Side-chain swaps in a minibinder against an Asp23/Gls24 family protein

The target is an Asp23/Gls24 family envelope stress response protein from a Candidatus Acetothermia bacterium.

Target sequence: MAEARVEVQLPFGRLVLRPEVLAAIVGKTVDQIEGVKLWHPKGFMGVLGGESGVELDFPEPGVISVNVKIAVMYGYPVHEVAQGVQQAVREALEGFAGVRAKEVNVYVQEVFLPELELEGGEDAAE

Starting binder: SESLIFEVEAEDLDGNEFYMFIFEKGDKYYLSPTKNESDPDSGEIVSYVDKFQEYFKKKFEKFFGVDVEILQ

A model of the two together, with the target as the first chain:
């Protein structure tokens, strides 16, 4: 039975990448894609961060399957963005961690609006 | 303002274990040594902490396009 971790073999030993690290790799990869951010479940008010929108499975040694929940910014083509996320996540896991990504499933959980800059933060509407 | 992003375990050729931690503060990234402490230098095969840290720093920088500073 494969353990829930990945080992990277090196001439001087090995690195052990636990699921938390692998999820962080995925989350960081998603965060670098324009118009996308990792979706966060539930209402934990910033106590637990980042990678809770990433679910990992380890079907065999050296093999990983990933479910990623994302939010896509309004105005971006959702299908193309999701495909880009899928490809980027696969490349990061395979290139960074040296695992084979059997499945990378991307779920678009919501669409969000771009943040607006407003000048004149004082409200004079009296 | 700083947050722990990664906790990575390493094992040398003698089976000695230690940790590497990546922190993010603003736009900068730092790699800190593990507090594993039993620094198990076993002679010639053992200047490996620096090698692990350098390998991981370069990998992280390459994949995420950032600069990582290794801390003591």
């Amino acid at each position: 039975m494969a353990e829930a971790r990945v080992e990277v073999q090196l001439p001087f030993g090995r690195l052990v990448l636990r699921p938390e690290v692998l999820a962080a790799i995925v989350g960081k990869t998603v965060d670098q894609i324009e118009g996308v951010k990792l979706w966060h479940p539930k209402g934990f008010m910033g106590v637990l961060g980042g990678e809770s929108g990433v679910e990992l499975d380890f079907p065999e040694p050296g093999v990983i399957s990933v479910n990623v929940k994302i939010a896509v910014m309004y105005g971006y083509p959702v299908h193309e963005v999701a495909q880009g996320v899928q490809q980027a996540v696969r490349e990061a896991l395979e290139g960074f961690a040296g695992v084979r990504a059997k499945e990378v499933n991307v779920y678009v959980q919501e669409v969000f609006l771009p943040e607006l800059e407003l000048e004149g933060g004082e409200d004079a509407a009296e | 303002s700083e947050s722990l992003i990664f906790e990575v375990e390493a094992e040398d050729l003698d089976g000695n274990e230690f940790y590497m931690f990546i922190f993010e503060k603003g736009d900068k990234y730092y790699l800190s040594p593990t507090k594993n402490e039993s620094d198990p230098d076993s002679g010639e095969i053992v200047s490996y902490v620096d090698k692990f840290q350098e390998y991981f720093k370069k990998k992280f920088e390459k994949f995420f396009g950032v600069d990582v500073e290794i801390l003591q």

Nothing here rests on measurement: the structures and outcomes are all computed predictions.

1. We begin with binder Glu7 to Asp and Glu24 to His. Glu7 grazes target Val21, and Glu24 forms a salt bridge with target Lys28. Predicted engagement is comparable to that of the start, which remains the working design. Asp7 still brushes Val21 and His24 has no lasting partner, so the bridge looks dispensable.

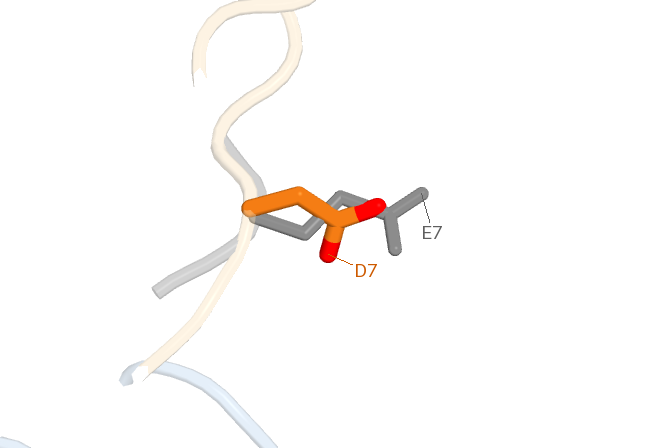
Binder Glu7 to Asp, with the old side chain gray and the new orange; target residues, blue when drawn, are out of range here. Dashes in these pictures mark polar contacts in a single prediction; only those that persist from model to model count as bonds in the text.

2. This mutant has binder Leu13 to Ile and Asp39 to Arg, both in loops. Leu13 rests against target Phe12 and Gly13, while Asp39 is off the interface. Predicted binding is tentatively improved, and both swaps are kept. Ile13 stays against Phe12 and gains a main-chain hydrogen bond to it, perhaps because β-branching favors an extended backbone. Arg39 makes no steady contact, though it could share the credit.

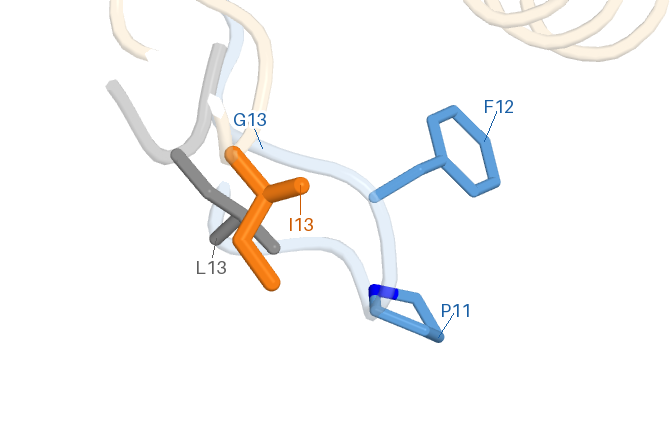
Binder Leu13 to Ile beside target Pro11, Phe12 and Gly13.

3. Next come binder Ile13 to Lys, Phe52 to Glu and Phe64 to Glu. Ile13 holds target Phe12. From the binder's helix, Phe52 covers target Leu10 and Phe12 through Leu15, and Phe64 meets target Ile25, Lys28, Thr29, Gln32 and Phe96. The swaps are predicted to render the binder far less potent at binding than the working design, and are dropped. No reliable pose emerges, plausibly because burying charges against largely nonpolar patches is costly.

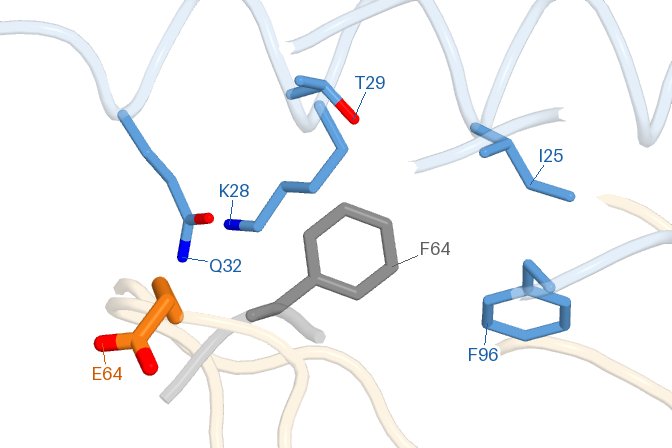
Binder Phe64 to Glu, laid onto the earlier pose, with target Ile25, Lys28, Thr29, Gln32 and Phe96.

4. On the binder's first strand we have Phe6 to Leu and Ala10 to Ser. Phe6 lies on target Val21, Ala24 and Ile25, and Ala10 skims target Arg14 and Leu15. Modelled engagement is comparable, so the working design stands. Leu6 loses Ile25, binder Val8 loses Val21, and Ser10 sits much as alanine does. The ring at position 6 seems unnecessary.

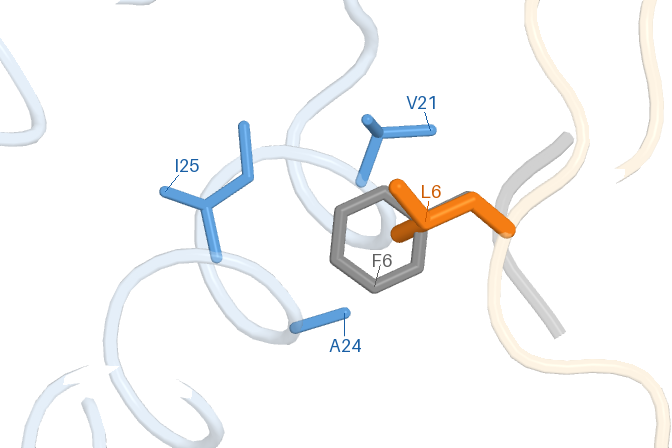
Binder Phe6 to Leu against target Val21, Ala24 and Ile25.

5. Binder Phe6 to Met replaces that same ring, and Glu7 to Met replaces the acid grazing target Val21. Computed binding after these swaps is tentatively better, making this the working design. Met6 lies against target Ala24 and Ile25, while Met7 only brushes Val21. A flexible chain may fit the target helix more comfortably, but the contacts offer no clear explanation.

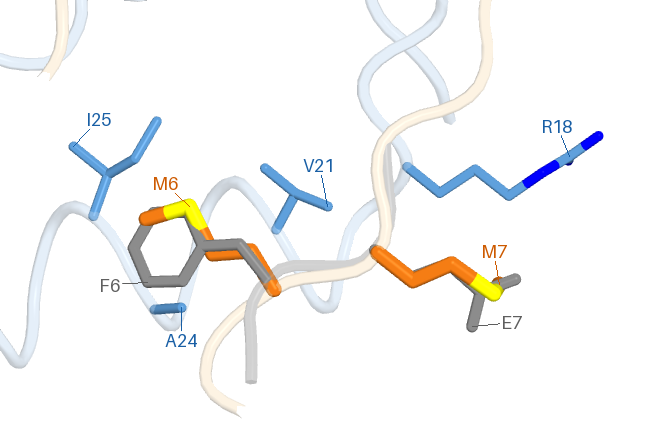
Binder Phe6 to Met and Glu7 to Met, with target Arg18, Val21, Ala24 and Ile25.

6. Now take binder Asp12 to Arg and Lys51 to Val. Asp12, on the first strand, just reaches target Phe12 and Gly13, and helical Lys51 leans on Phe12. The pair is expected to make a weaker binder than the working design and is discarded. Both new residues keep those contacts. Target Phe12 trades binder Tyr48 for Tyr55, and binder Met6 gains target Val21. The charge reversal or valine's poor helix propensity could be responsible.

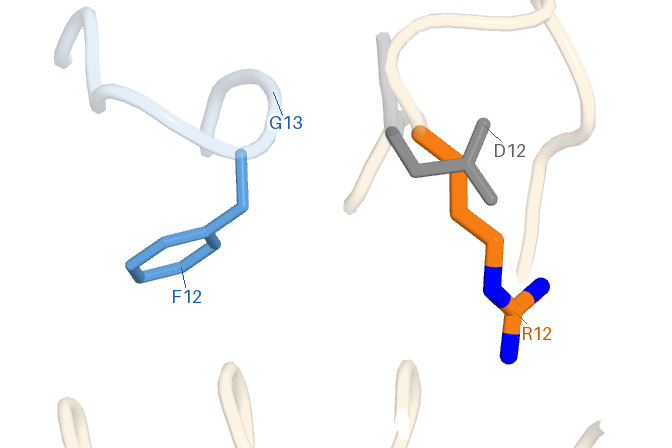
Binder Asp12 to Arg near target Phe12 and Gly13.

7. This mutant combines binder Pro33 to Ile, Lys51 to Met and Phe56 to Leu. Pro33 sits off the interface in the third strand, Lys51 touches target Phe12, and Phe56 touches target Phe96. Predicted engagement improves on the working design, and all three carry forward. Met51 and Leu56 keep the same partners, while binder Met6 shifts from target Ala24 and Ile25 to Val21. Methionine may suit both the helix and the neighboring ring, and Ile33 may steady the sheet, but their effects cannot be separated.

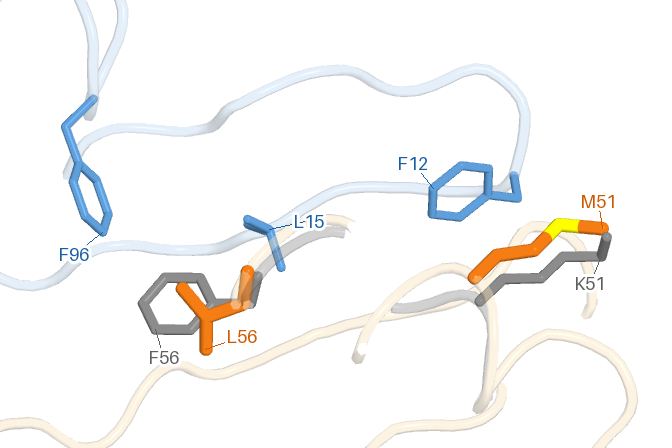
Binder Phe56 to Leu and Lys51 to Met, with target Phe12, Leu15 and Phe96.

8. Here the swaps are binder Glu9 to Arg and Phe52 to His. Glu9 pairs its backbone with target Val16 and its charge with target Arg18, while Phe52 covers the target patch around Leu10, Phe12 and Leu15. Predicted binding afterwards is sharply reduced, and neither is kept. The complex cannot be modelled with confidence. Charge repulsion and a more polar ring on a greasy patch are both suspects.

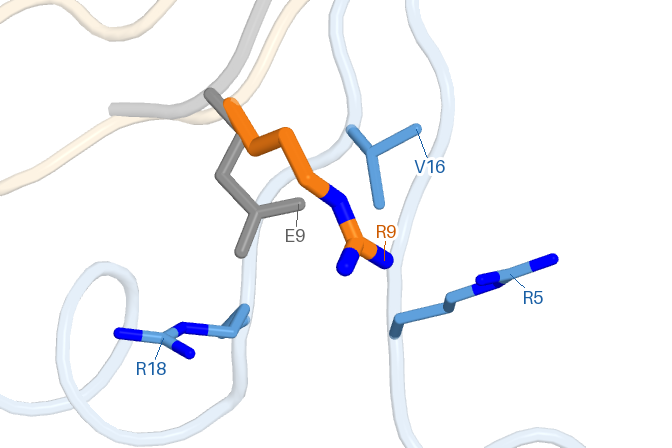
Binder Glu9 to Arg with target Arg5, Val16 and Arg18.

9. Along the binder's helix come Tyr55 to Val and Phe63 to Val. Tyr55 contacts target Leu10 and Leu15, and Phe63 contacts target Ala92, Gly95 and Phe96. As modelled, these swaps may render binding stronger, and the mutant becomes the working design. Val55 retains Leu10, and Val63 retains Ala92 and Phe96. Binder Lys59 moves its hydrogen bond from the backbone of Gly95 to that of Phe96, binder Glu9 settles against target Val16, and binder Phe64 leaves Phe96. Less bulk may let the helix seat better.

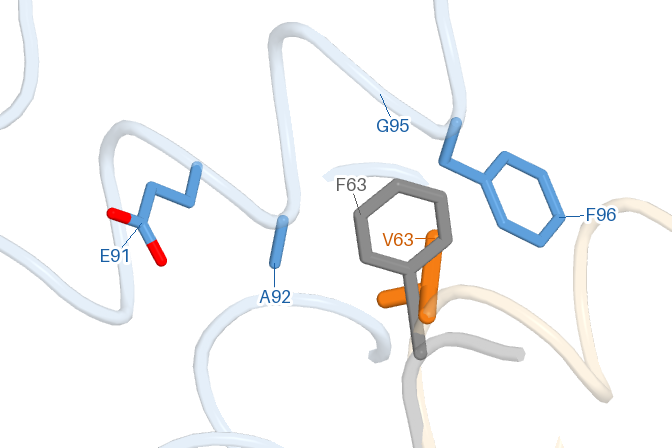
Binder Phe63 to Val beside target Glu91, Ala92, Gly95 and Phe96.

10. Binder Asn16 to Ile, in the second strand, and Lys35 to Pro, in a loop, alter residues with no stable target partner. Computed engagement is about level with the working design, which stays. The new residues are also off the interface, probably explaining the indifference.

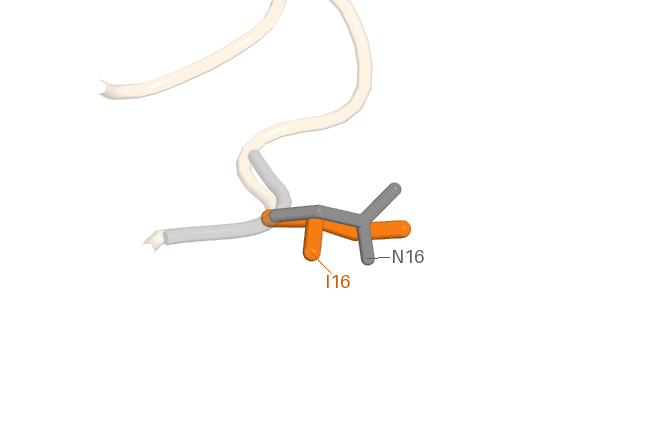
Binder Asn16 to Ile, with no target residue near enough to draw.

11. Binder Asn36 to Ala and Pro40 to Glu affect loop residues outside the interface. Predicted binding is tentatively unchanged, and the swaps are left behind. Neither new residue engages the target. Small shifts around binder Glu9 and Phe52 apparently matter little.

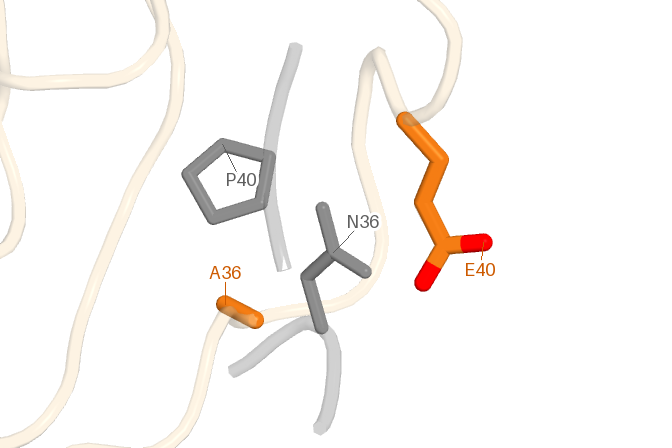
Binder Asn36 to Ala and Pro40 to Glu, the old binder laid onto the new pose, with no target residue in range.

12. This mutant carries binder Ala10 to Arg, Asp12 to Asn and Phe64 to Leu. The first two lightly touch the target between Phe12 and Leu15, while Phe64 lies along target Ile25, Lys28, Thr29 and Gln32. The prediction is a far weaker binder, so the working design is retained. Without a dependable pose I can only infer that leucine underfills the ring's site, or that arginine crowds the paired strands.

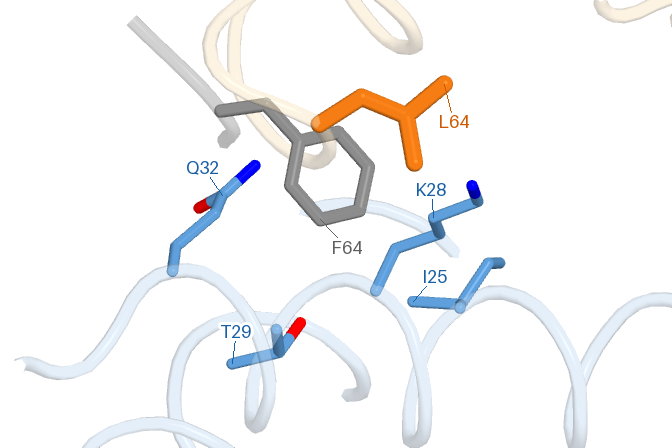
Binder Phe64 to Leu with target Ile25, Lys28, Thr29 and Gln32.

13. Consider binder Glu9 to Arg, Glu11 to Asp and Phe52 to Tyr. The glutamates bridge to target Arg18 and Arg14 respectively, and Phe52 covers its nonpolar patch. Predicted engagement is reduced relative to the working design, and the mutant is set aside. Arg9 keeps its backbone bond but loses the bridge and sits near target Arg5 and Arg14, suggesting repulsion. Asp11 preserves its contacts. Tyr52 hydrogen-bonds to the backbone of target Phe12 but loses Gly13 and Arg14, so it may contribute too.

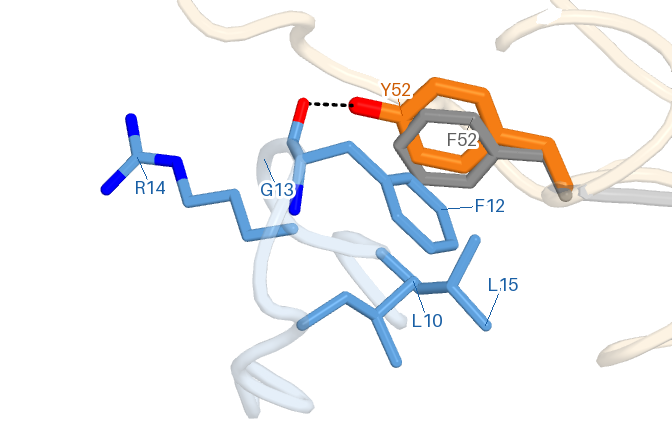
Binder Phe52 to Tyr among target Leu10, Phe12, Gly13, Arg14 and Leu15.

14. Binder Glu11 to Leu replaces the acid paired with target Arg14, and Ile13 to Leu restores the original residue on target Phe12. Modelled binding is tentatively the same, and neither swap is adopted. Both backbone bonds survive, while Leu11 reaches target Val16 and Leu13 reaches target Gly13. New packing may offset the lost salt bridge, and the bond to Phe12 evidently does not require β-branching.

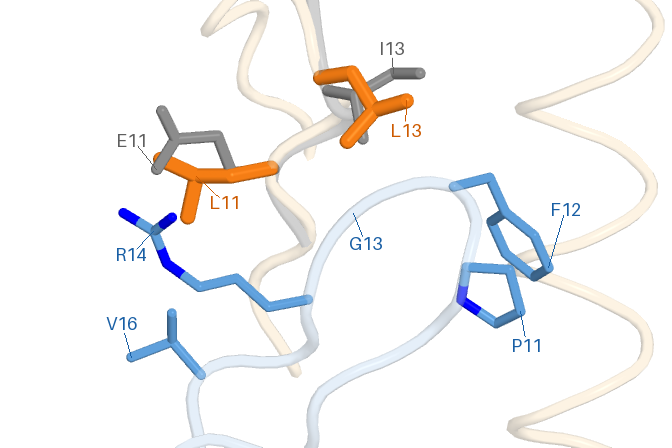
Binder Glu11 to Leu and Ile13 to Leu, with target Pro11, Phe12, Gly13, Arg14 and Val16.

15. Next are binder Ile5 to Ala and Glu11 to Phe. Ile5 skims target Ala24 and Lys28, and Glu11 pairs with target Arg14. The swaps are predicted to leave the binder about equally potent, so the working design holds. Ala5 grazes only Ala24. Phe11 keeps the backbone bond and lies across target Arg14 and Val16, again suggesting that this position needs no charge.

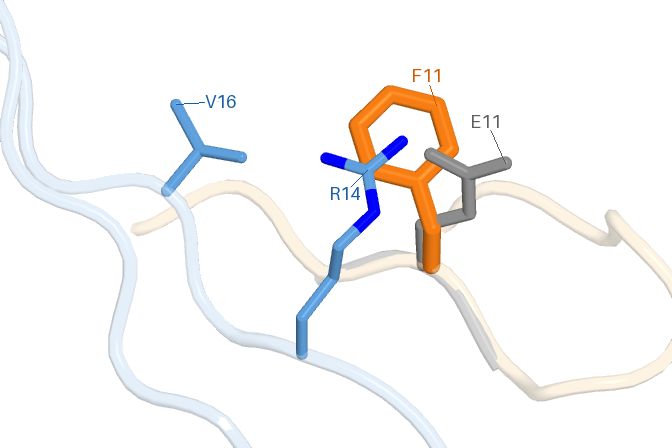
Binder Glu11 to Phe with target Arg14 and Val16.

16. Binder Asp14 to Asn, Leu71 to Ile and Gln72 to Asn change loop and tail residues that make no persistent target contact. Expected engagement is comparable to the working design, and none is kept. The replacements are conservative and remain off the interface, which likely accounts for it.

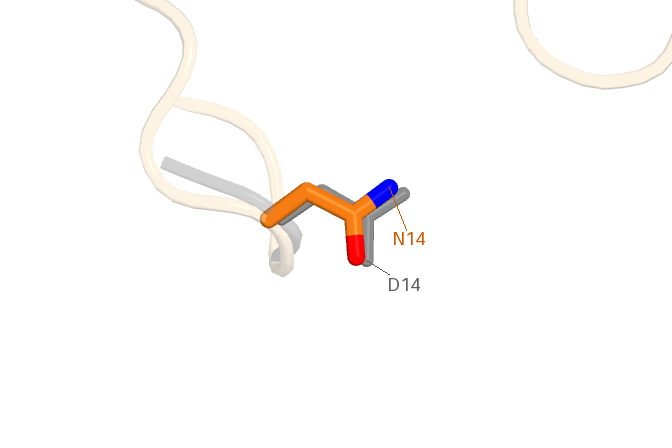
Binder Asp14 to Asn, with no target residue close enough to show.

The best design overall is mutant 9, predicted to bind far better than the start, with a confidently modelled interface. It accumulates Met6, Met7, Ile13, Ile33, Arg39, Met51, Val55, Leu56 and Val63.

Final binder: SESLIMMVEAEDIDGNEFYMFIFEKGDKYYLSITKNESRPDSGEIVSYVDMFQEVLKKKFEKVFGVDVEILQ

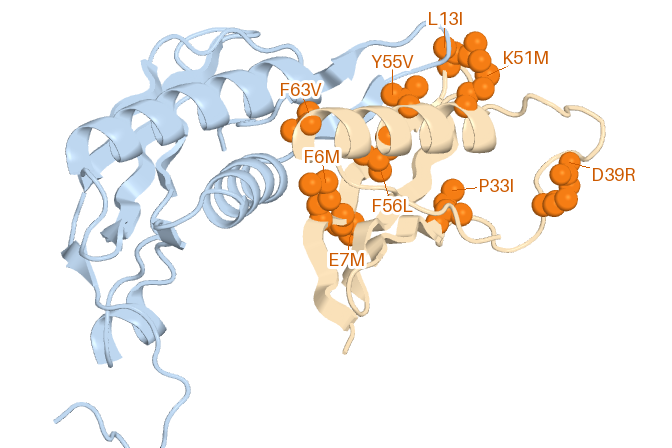
The whole final complex, target pale blue and binder pale orange, with side chains that differ from the start as orange spheres.

The predictions favor a binder whose backbone at positions 9, 11 and 13 pairs with target Val16, Arg14 and Phe12. An acid appears to suit position 9, facing target Arg18, whereas position 11 also accepts leucine or phenylalanine. Alongside, nonpolar binder Met6 and Val8 cover target Val21 and its surroundings, and binder Tyr29 hydrogen-bonds to target Lys28.

On the binder's helix, the predictions favor phenylalanine at 52, over target Leu10, Phe12 and Leu15, and at 64, along the target helix from Ile25 to Gln32. Every mutant replacing either ring fares worse, although each carries other swaps too. Around them, aliphatic side chains serve well: methionine at 51, valine at 55 and 63, and leucine at 56. The things to avoid appear to be positive charge at 9, more polar residues at 52, and a smaller or charged residue at 64, with arginine at 10 or 12 also suspect.